# Substitutions in a nanobody directed at a Desulfarculaceae ATPase P

The nanobody covers a largely nonpolar surface of ATPase P from Desulfarculaceae, formed by a loop rich in glycine, proline and alanine, the helix that follows it, and a nearby strand. The target sequence may represent one domain of the protein.

Target: MPLVVEVPGWRRLELGHLVLDLNGTLALDGALISGVDALVRSLGERLACHLVTADTFGTAKDLFGPSVRVARITSGREGEQKRDIVEALGAQGVVALGNGANDALMLAAAALGIAVLGPEGAAPAALTAADVVCAGPLEALGLLTNPDRLRATLRR

Starting nanobody: QVQLQESGGGLVQPGGSLRLSCAASGSISSIDFMGWYRQAPGKQREPVAISLRKGNTVYAEPVKGRFTISRDNAQNKVYLQMNSLKPEDTAVYYCWLVNAALGTRSWGQGTQVTVSS

Computed backbone of the complex, before any changes:
Amino acid sequence: MPLVVEVPGWRRLELGHLVLDLNGTLALDGALISGVDALVRSLGERLACHLVTADTFGTAKDLFGPSVRVARITSGREGEQKRDIVEALGAQGVVALGNGANDALMLAAAALGIAVLGPEGAAPAALTAADVVCAGPLEALGLLTNPDRLRATLRR
Amino acid sequence: QVQLQESGGGLVQPGGSLRLSCAASGSISSIDFMGWYRQAPGKQREPVAISLRKGNTVYAEPVKGRFTISRDNAQNKVYLQMNSLKPEDTAVYYCWLVNAALGTRSWGQGTQVTVSS
């Protein structure tokens, strides 16, 4: 069942898919940020959750279990591959989270793009492309569990 | 190139207040995002408060309700009002700007805030 949010002065969101960048967005120094796994699993009960990663060693599924699908990308033109995944899912139903320069295209394409700040900020291209900027991944995921906060952030 | 100079740090007792100022040495009309990060000893730098496009603000959870960011584009300044300070707020506070047109990020040199415990 899609997450439906009417944002005054902007648009009506009907979100069915959550597209997640891993490194720099949900994980720092190779470790998942505390609390992220619980929130993503909870959101997986309402949204189809997709982790976009190269996943060279095949370990991405272990981070969240079966509630998250892994969308593998390859080196070279990674930003375009991430955007293409968003488009294939139906961009108008996608919320995307990212922080790097190679996330900018998918953040712009998604119905809702959320830039997540890390220790060095976020790439300027990601910040420009996003509709929302959050101080960390827990705040970003929390917007999706609390739609009134999302509405208040984006109205006008 | 925009250069940033922080001021207003210092030593303060728990429960006290400080106001940080960050002066930019260039036009900030093309700067999309301004804000503050902090770094405690032995920890990674973390966002504190960011002023976004259209005047929206983002606050880190530990500082919500206690810190207020404001921006003065005419004077090329950003401020951080810090109230109800706690020992865990002890850190070097850095001013941060993003110029999206140039694809650049700028950091200040930092100002020390020490909350005695």

Residues are numbered sequentially along each chain, not by an antibody convention. All structures and outcomes are predictions from a model, and none has been checked by experiment. Each trial is compared with the baseline, the best design up to that point.

## Trial 1: A100L

Binder Ala100, in CDR3, grazes target Thr128. Replacing it with leucine is expected to reduce affinity. The variant has no reliable pose, so its contacts are unknown, but this spot beside the target helix may suit a small side chain better.

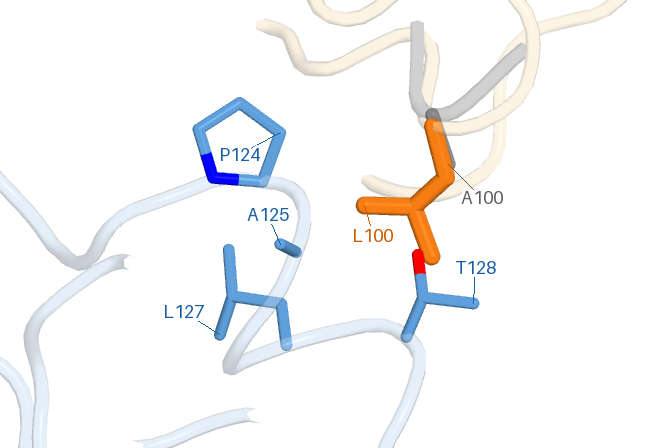
A100L laid onto the baseline pose near target Pro124, Leu127 and Thr128, with the old side chain gray, the new one orange and target residues blue. Here and below, any dashes link polar atoms that lie close in one sampled model; the text follows the consensus of the predictions, so the two can differ.

## Trial 2: W96F

Trp96, in CDR3, packs against target Gly121 and Leu127. With phenylalanine, predicted binding is essentially unchanged, and the baseline stays. The smaller ring only brushes Gly121 and no longer packs against Leu127, suggesting that the full reach of tryptophan is dispensable here.

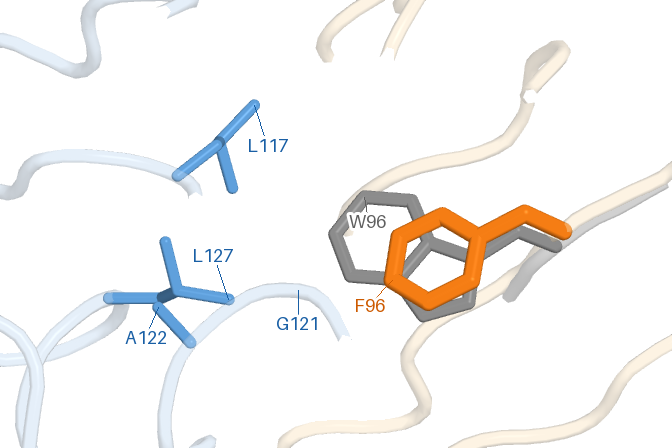
W96F with target Leu117, Gly121, Ala122 and Leu127.

## Trial 3: N56I and T104V

Asn56, in CDR2, has no persistent target contact, while Thr104, in CDR3, lies just within reach of target Pro124. The double variant is less likely to bind, by the model, and cannot be placed with confidence. Both substitutions make peripheral polar residues hydrophobic, perhaps without burying them, but their effects cannot be separated.

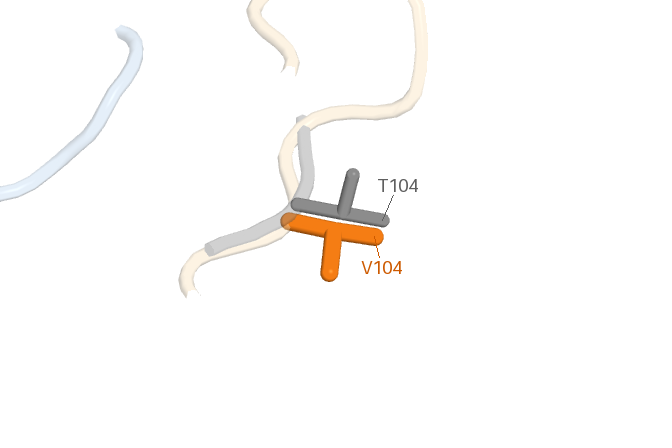
T104V, with no target residue close enough to be drawn.

## Trial 4: G103F

Gly103, in CDR3, makes marginal contact with target Pro124. Phenylalanine here is computed to be unfavorable. No dependable pose emerges. An aromatic ring can stack on proline, but this one may lack room, or the loop may need glycine's backbone freedom.

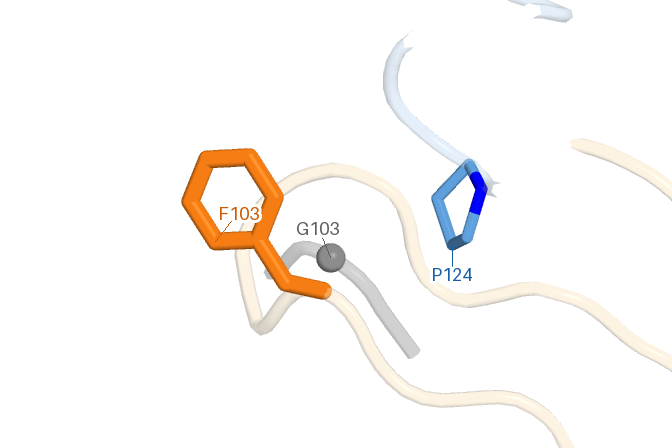
G103F beside target Pro124.

## Trial 5: V58Y

Val58, in CDR2, rests against target Ala135, just past the strand. Predicted affinity is lower with tyrosine. The binding geometry becomes uncertain, possibly because the large ring does not fit where the compact valine sits.

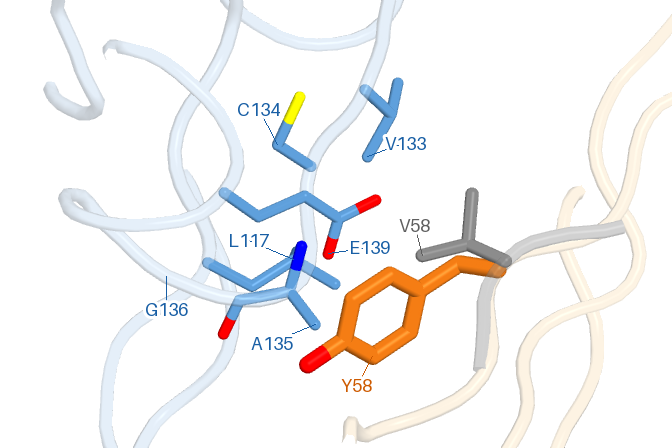
V58Y laid onto the baseline pose near target Leu117, Val133, Ala135 and Glu139.

## Trial 6: V58G

Glycine removes the Val58 side chain that meets target Ala135. Predicted binding is reduced, and the model settles on no convincing complex. Glycine offers no nonpolar packing and may loosen the local backbone, so simply avoiding bulk does not appear to be enough.

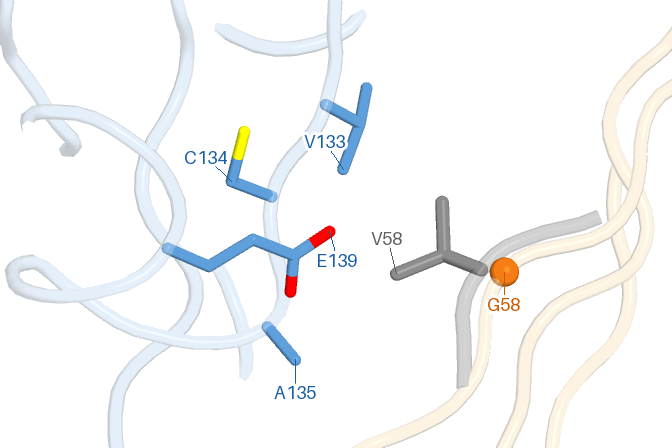
V58G laid onto the baseline pose near target Val133, Cys134, Ala135 and Glu139.

## Trial 7: V58F

Phenylalanine puts a wholly nonpolar ring in place of Val58 and its contact with target Ala135. This substitution is expected to reduce affinity, and the pose is again unresolved. Tyrosine's hydroxyl is therefore unlikely to explain trial 5. Together, the three variants suggest a preference for a modest hydrophobic side chain.

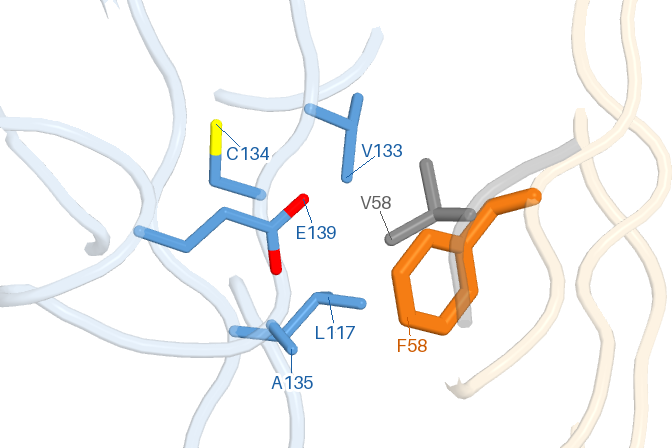
V58F with target Leu117, Val133, Ala135 and Glu139.

## Trial 8: G103V

Valine adds a small branched side chain at Gly103, on the fringe of target Pro124. By the model, the variant is less likely to bind, and its placement is unreliable. Since valine and phenylalanine both fare poorly, tight space or a need for backbone flexibility is more plausible than a problem specific to rings.

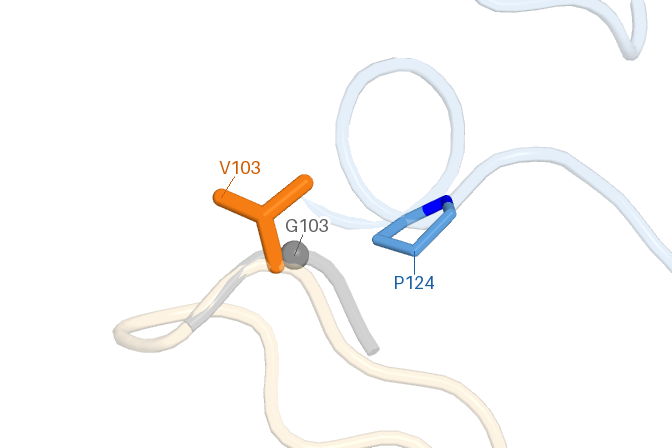
G103V beside target Pro124.

## Trial 9: F33I

Phe33, in CDR1, lies against Leu127 of the target helix. Isoleucine is computed to be unfavorable and yields no trustworthy pose. Hydrophobicity alone seems insufficient, and the length or flat face of the ring may be what suits the leucine.

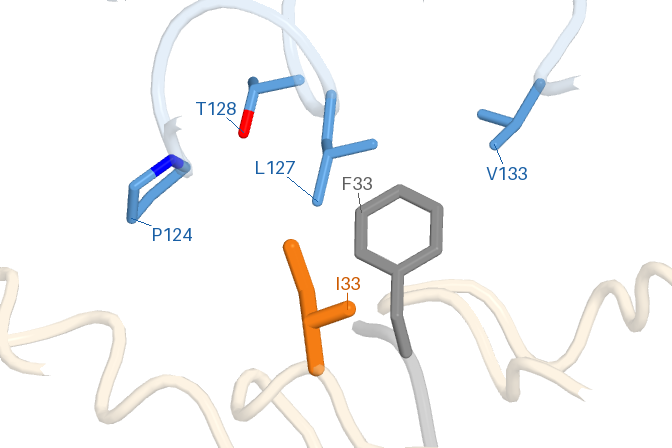
F33I with target Pro124, Leu127, Thr128 and Val133.

## Trial 10: R105Q

Arg105, in CDR3, hydrogen-bonds to the backbone of target Glu120 and packs against Pro124. With glutamine, predicted binding is greatly improved, and R105Q enters the baseline. Gln105 keeps these contacts and also hydrogen-bonds to the backbone of Ala122. Its shorter, neutral amide can both donate and accept hydrogen bonds, which probably suits the exposed backbone of this loop better than arginine does.

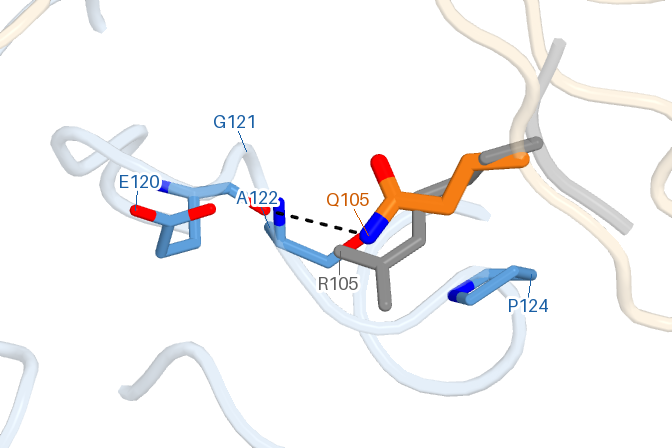
R105Q with target Glu120, Gly121, Ala122 and Pro124.

## Trial 11: N99D

Asn99, in CDR3, makes no lasting contact with the target. Aspartate is expected to enhance affinity, and N99D joins R105Q in the baseline. Asp99 has no regular target contact either, so contacts do not explain the gain. An effect on loop conformation or overall charge is possible.

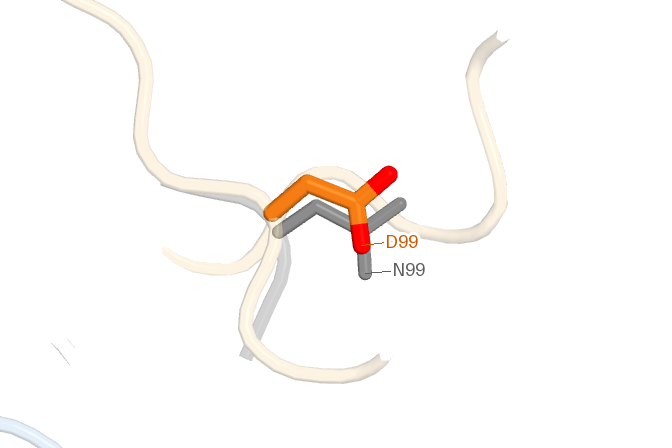
N99D, with no target residue near enough to be drawn.

## Trial 12: W96Q and Q105R

In the current baseline, Trp96 packs against target Leu117, Gly121 and Leu127, and Gln105 hydrogen-bonds to the Glu120 backbone. With glutamine at 96 and arginine restored at 105, predicted affinity is much lower, and no credible pose remains. The reversion undoes an earlier gain, while Gln96 would bring a polar group to a nonpolar patch. The share due to W96Q is unknown.

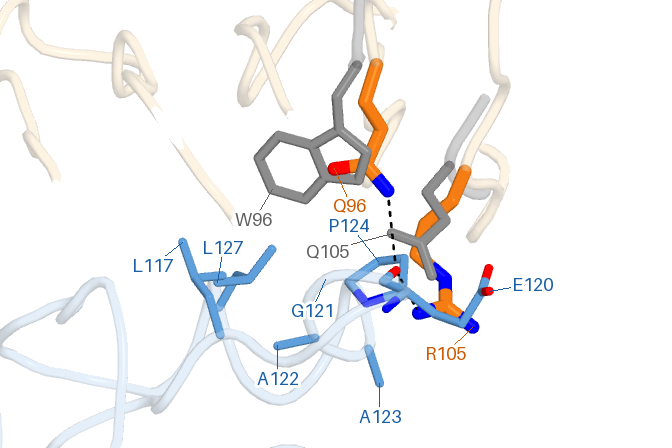
W96Q and Q105R with target residues including Leu117, Glu120, Ala122 and Leu127.

## Trial 13: A100H and G103I

Ala100 and Gly103 lightly touch target Thr128 and Pro124, respectively. Histidine and isoleucine at these positions make the design far less likely to bind, by the model. Yet His100 packs against Thr128, Ile103 packs against Pro124, and binder Gln44 gains a hydrogen bond to target Asp29. These contacts do not account for the loss. Strain in CDR3 would fit the earlier enlargements at both positions, though neither substitution is isolated here.

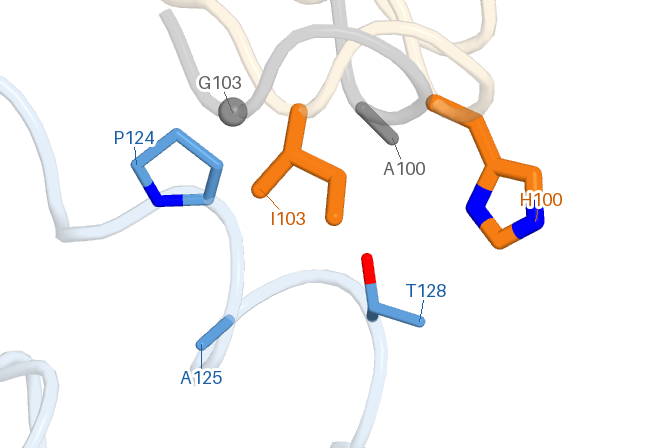
A100H and G103I with target Pro124, Ala125 and Thr128.

## Trial 14: W96T and G103L

Threonine replaces Trp96, which covers target Leu117, Gly121 and Leu127, and leucine replaces Gly103 at the edge of Pro124. The pair is computed to be strongly unfavorable, with no well-defined pose. Threonine may leave a cavity, but every other variant lacking Gly103 also fares worse, so the loss cannot be assigned to W96T.

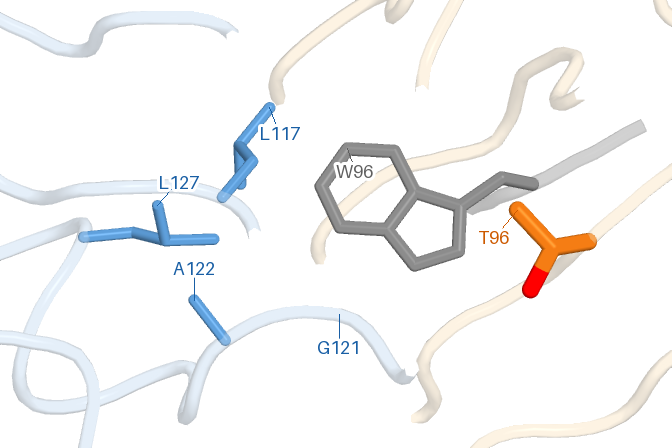
W96T with target Leu117, Gly121, Ala122 and Leu127.

## Trial 15: V98A and T104S

In CDR3, Val98 packs against target Pro124 and Leu127, while Thr104 skims Pro124. With alanine and serine, predicted affinity is higher, and both substitutions are kept. Ala98 packs against Pro124 alone, and Ser104 remains peripheral.

Elsewhere, binder Phe33 gains packing with target Pro124, Gln44 with Leu28, and Ile50 with Leu117. Binder Arg45 loses its salt bridge to Glu120, Trp96 its contact with Leu117, and Gln105 its hydrogen bond to the Glu120 backbone. The smaller side chains may let the nanobody settle differently against the helix, but neither can be credited alone.

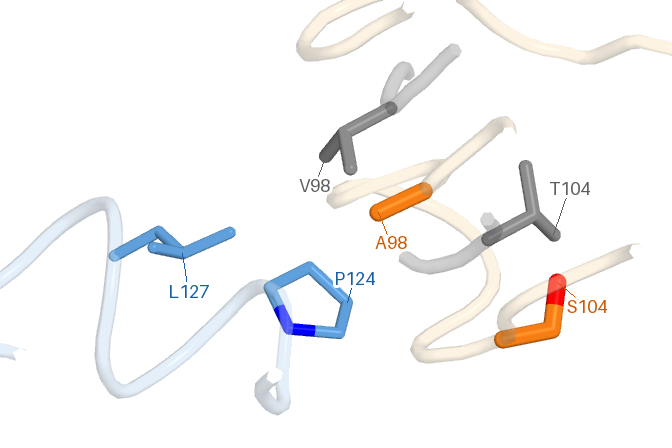
V98A and T104S with target Pro124 and Leu127.

## Final design: V98A, N99D, T104S and R105Q

The best design carries these four CDR3 substitutions. Its predicted binding is greatly improved over the start, and its interface is modelled with confidence.

Final nanobody: QVQLQESGGGLVQPGGSLRLSCAASGSISSIDFMGWYRQAPGKQREPVAISLRKGNTVYAEPVKGRFTISRDNAQNKVYLQMNSLKPEDTAVYYCWLADAALGSQSWGQGTQVTVSS

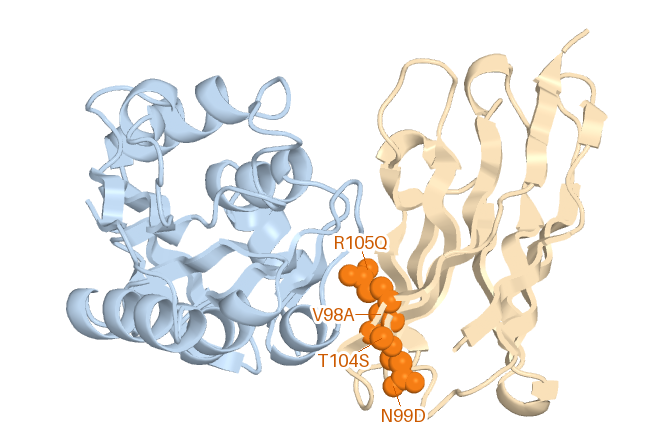
The final complex, with the target pale blue, the binder pale orange and side chains that differ from the start as orange spheres.

## What the predictions favor against this target

The predictions favor close-fitting nonpolar cover for the target's helix and strand. Binder Phe33 meets Pro124 and Leu127, Trp96 meets Leu127, and Ala98 meets Pro124. Phenylalanine is preferred to isoleucine at 33 and is tolerated at 96 in the starting design. A compact valine at 58 suits target Val133 and Ala135. Binder Pro47, Ile50 and Leu52, never varied here, extend this cover over Leu117, Val133 and Ala135.

The target loop offers backbone hydrogen bonds. Neutral Gln105 bonds to Ala122, while the unvaried framework residues Tyr37 and Arg45 bond to Gly118 and Pro119. The salt bridge to target Glu120 appears dispensable.

Within CDR3, the model prefers aspartate at 99, small residues at 100 and 103, and alanine at 98 paired with serine at 104. It disfavors aromatic residues or glycine at 58, arginine at 105, and added bulk at 100 or 103, even when that bulk creates new contacts.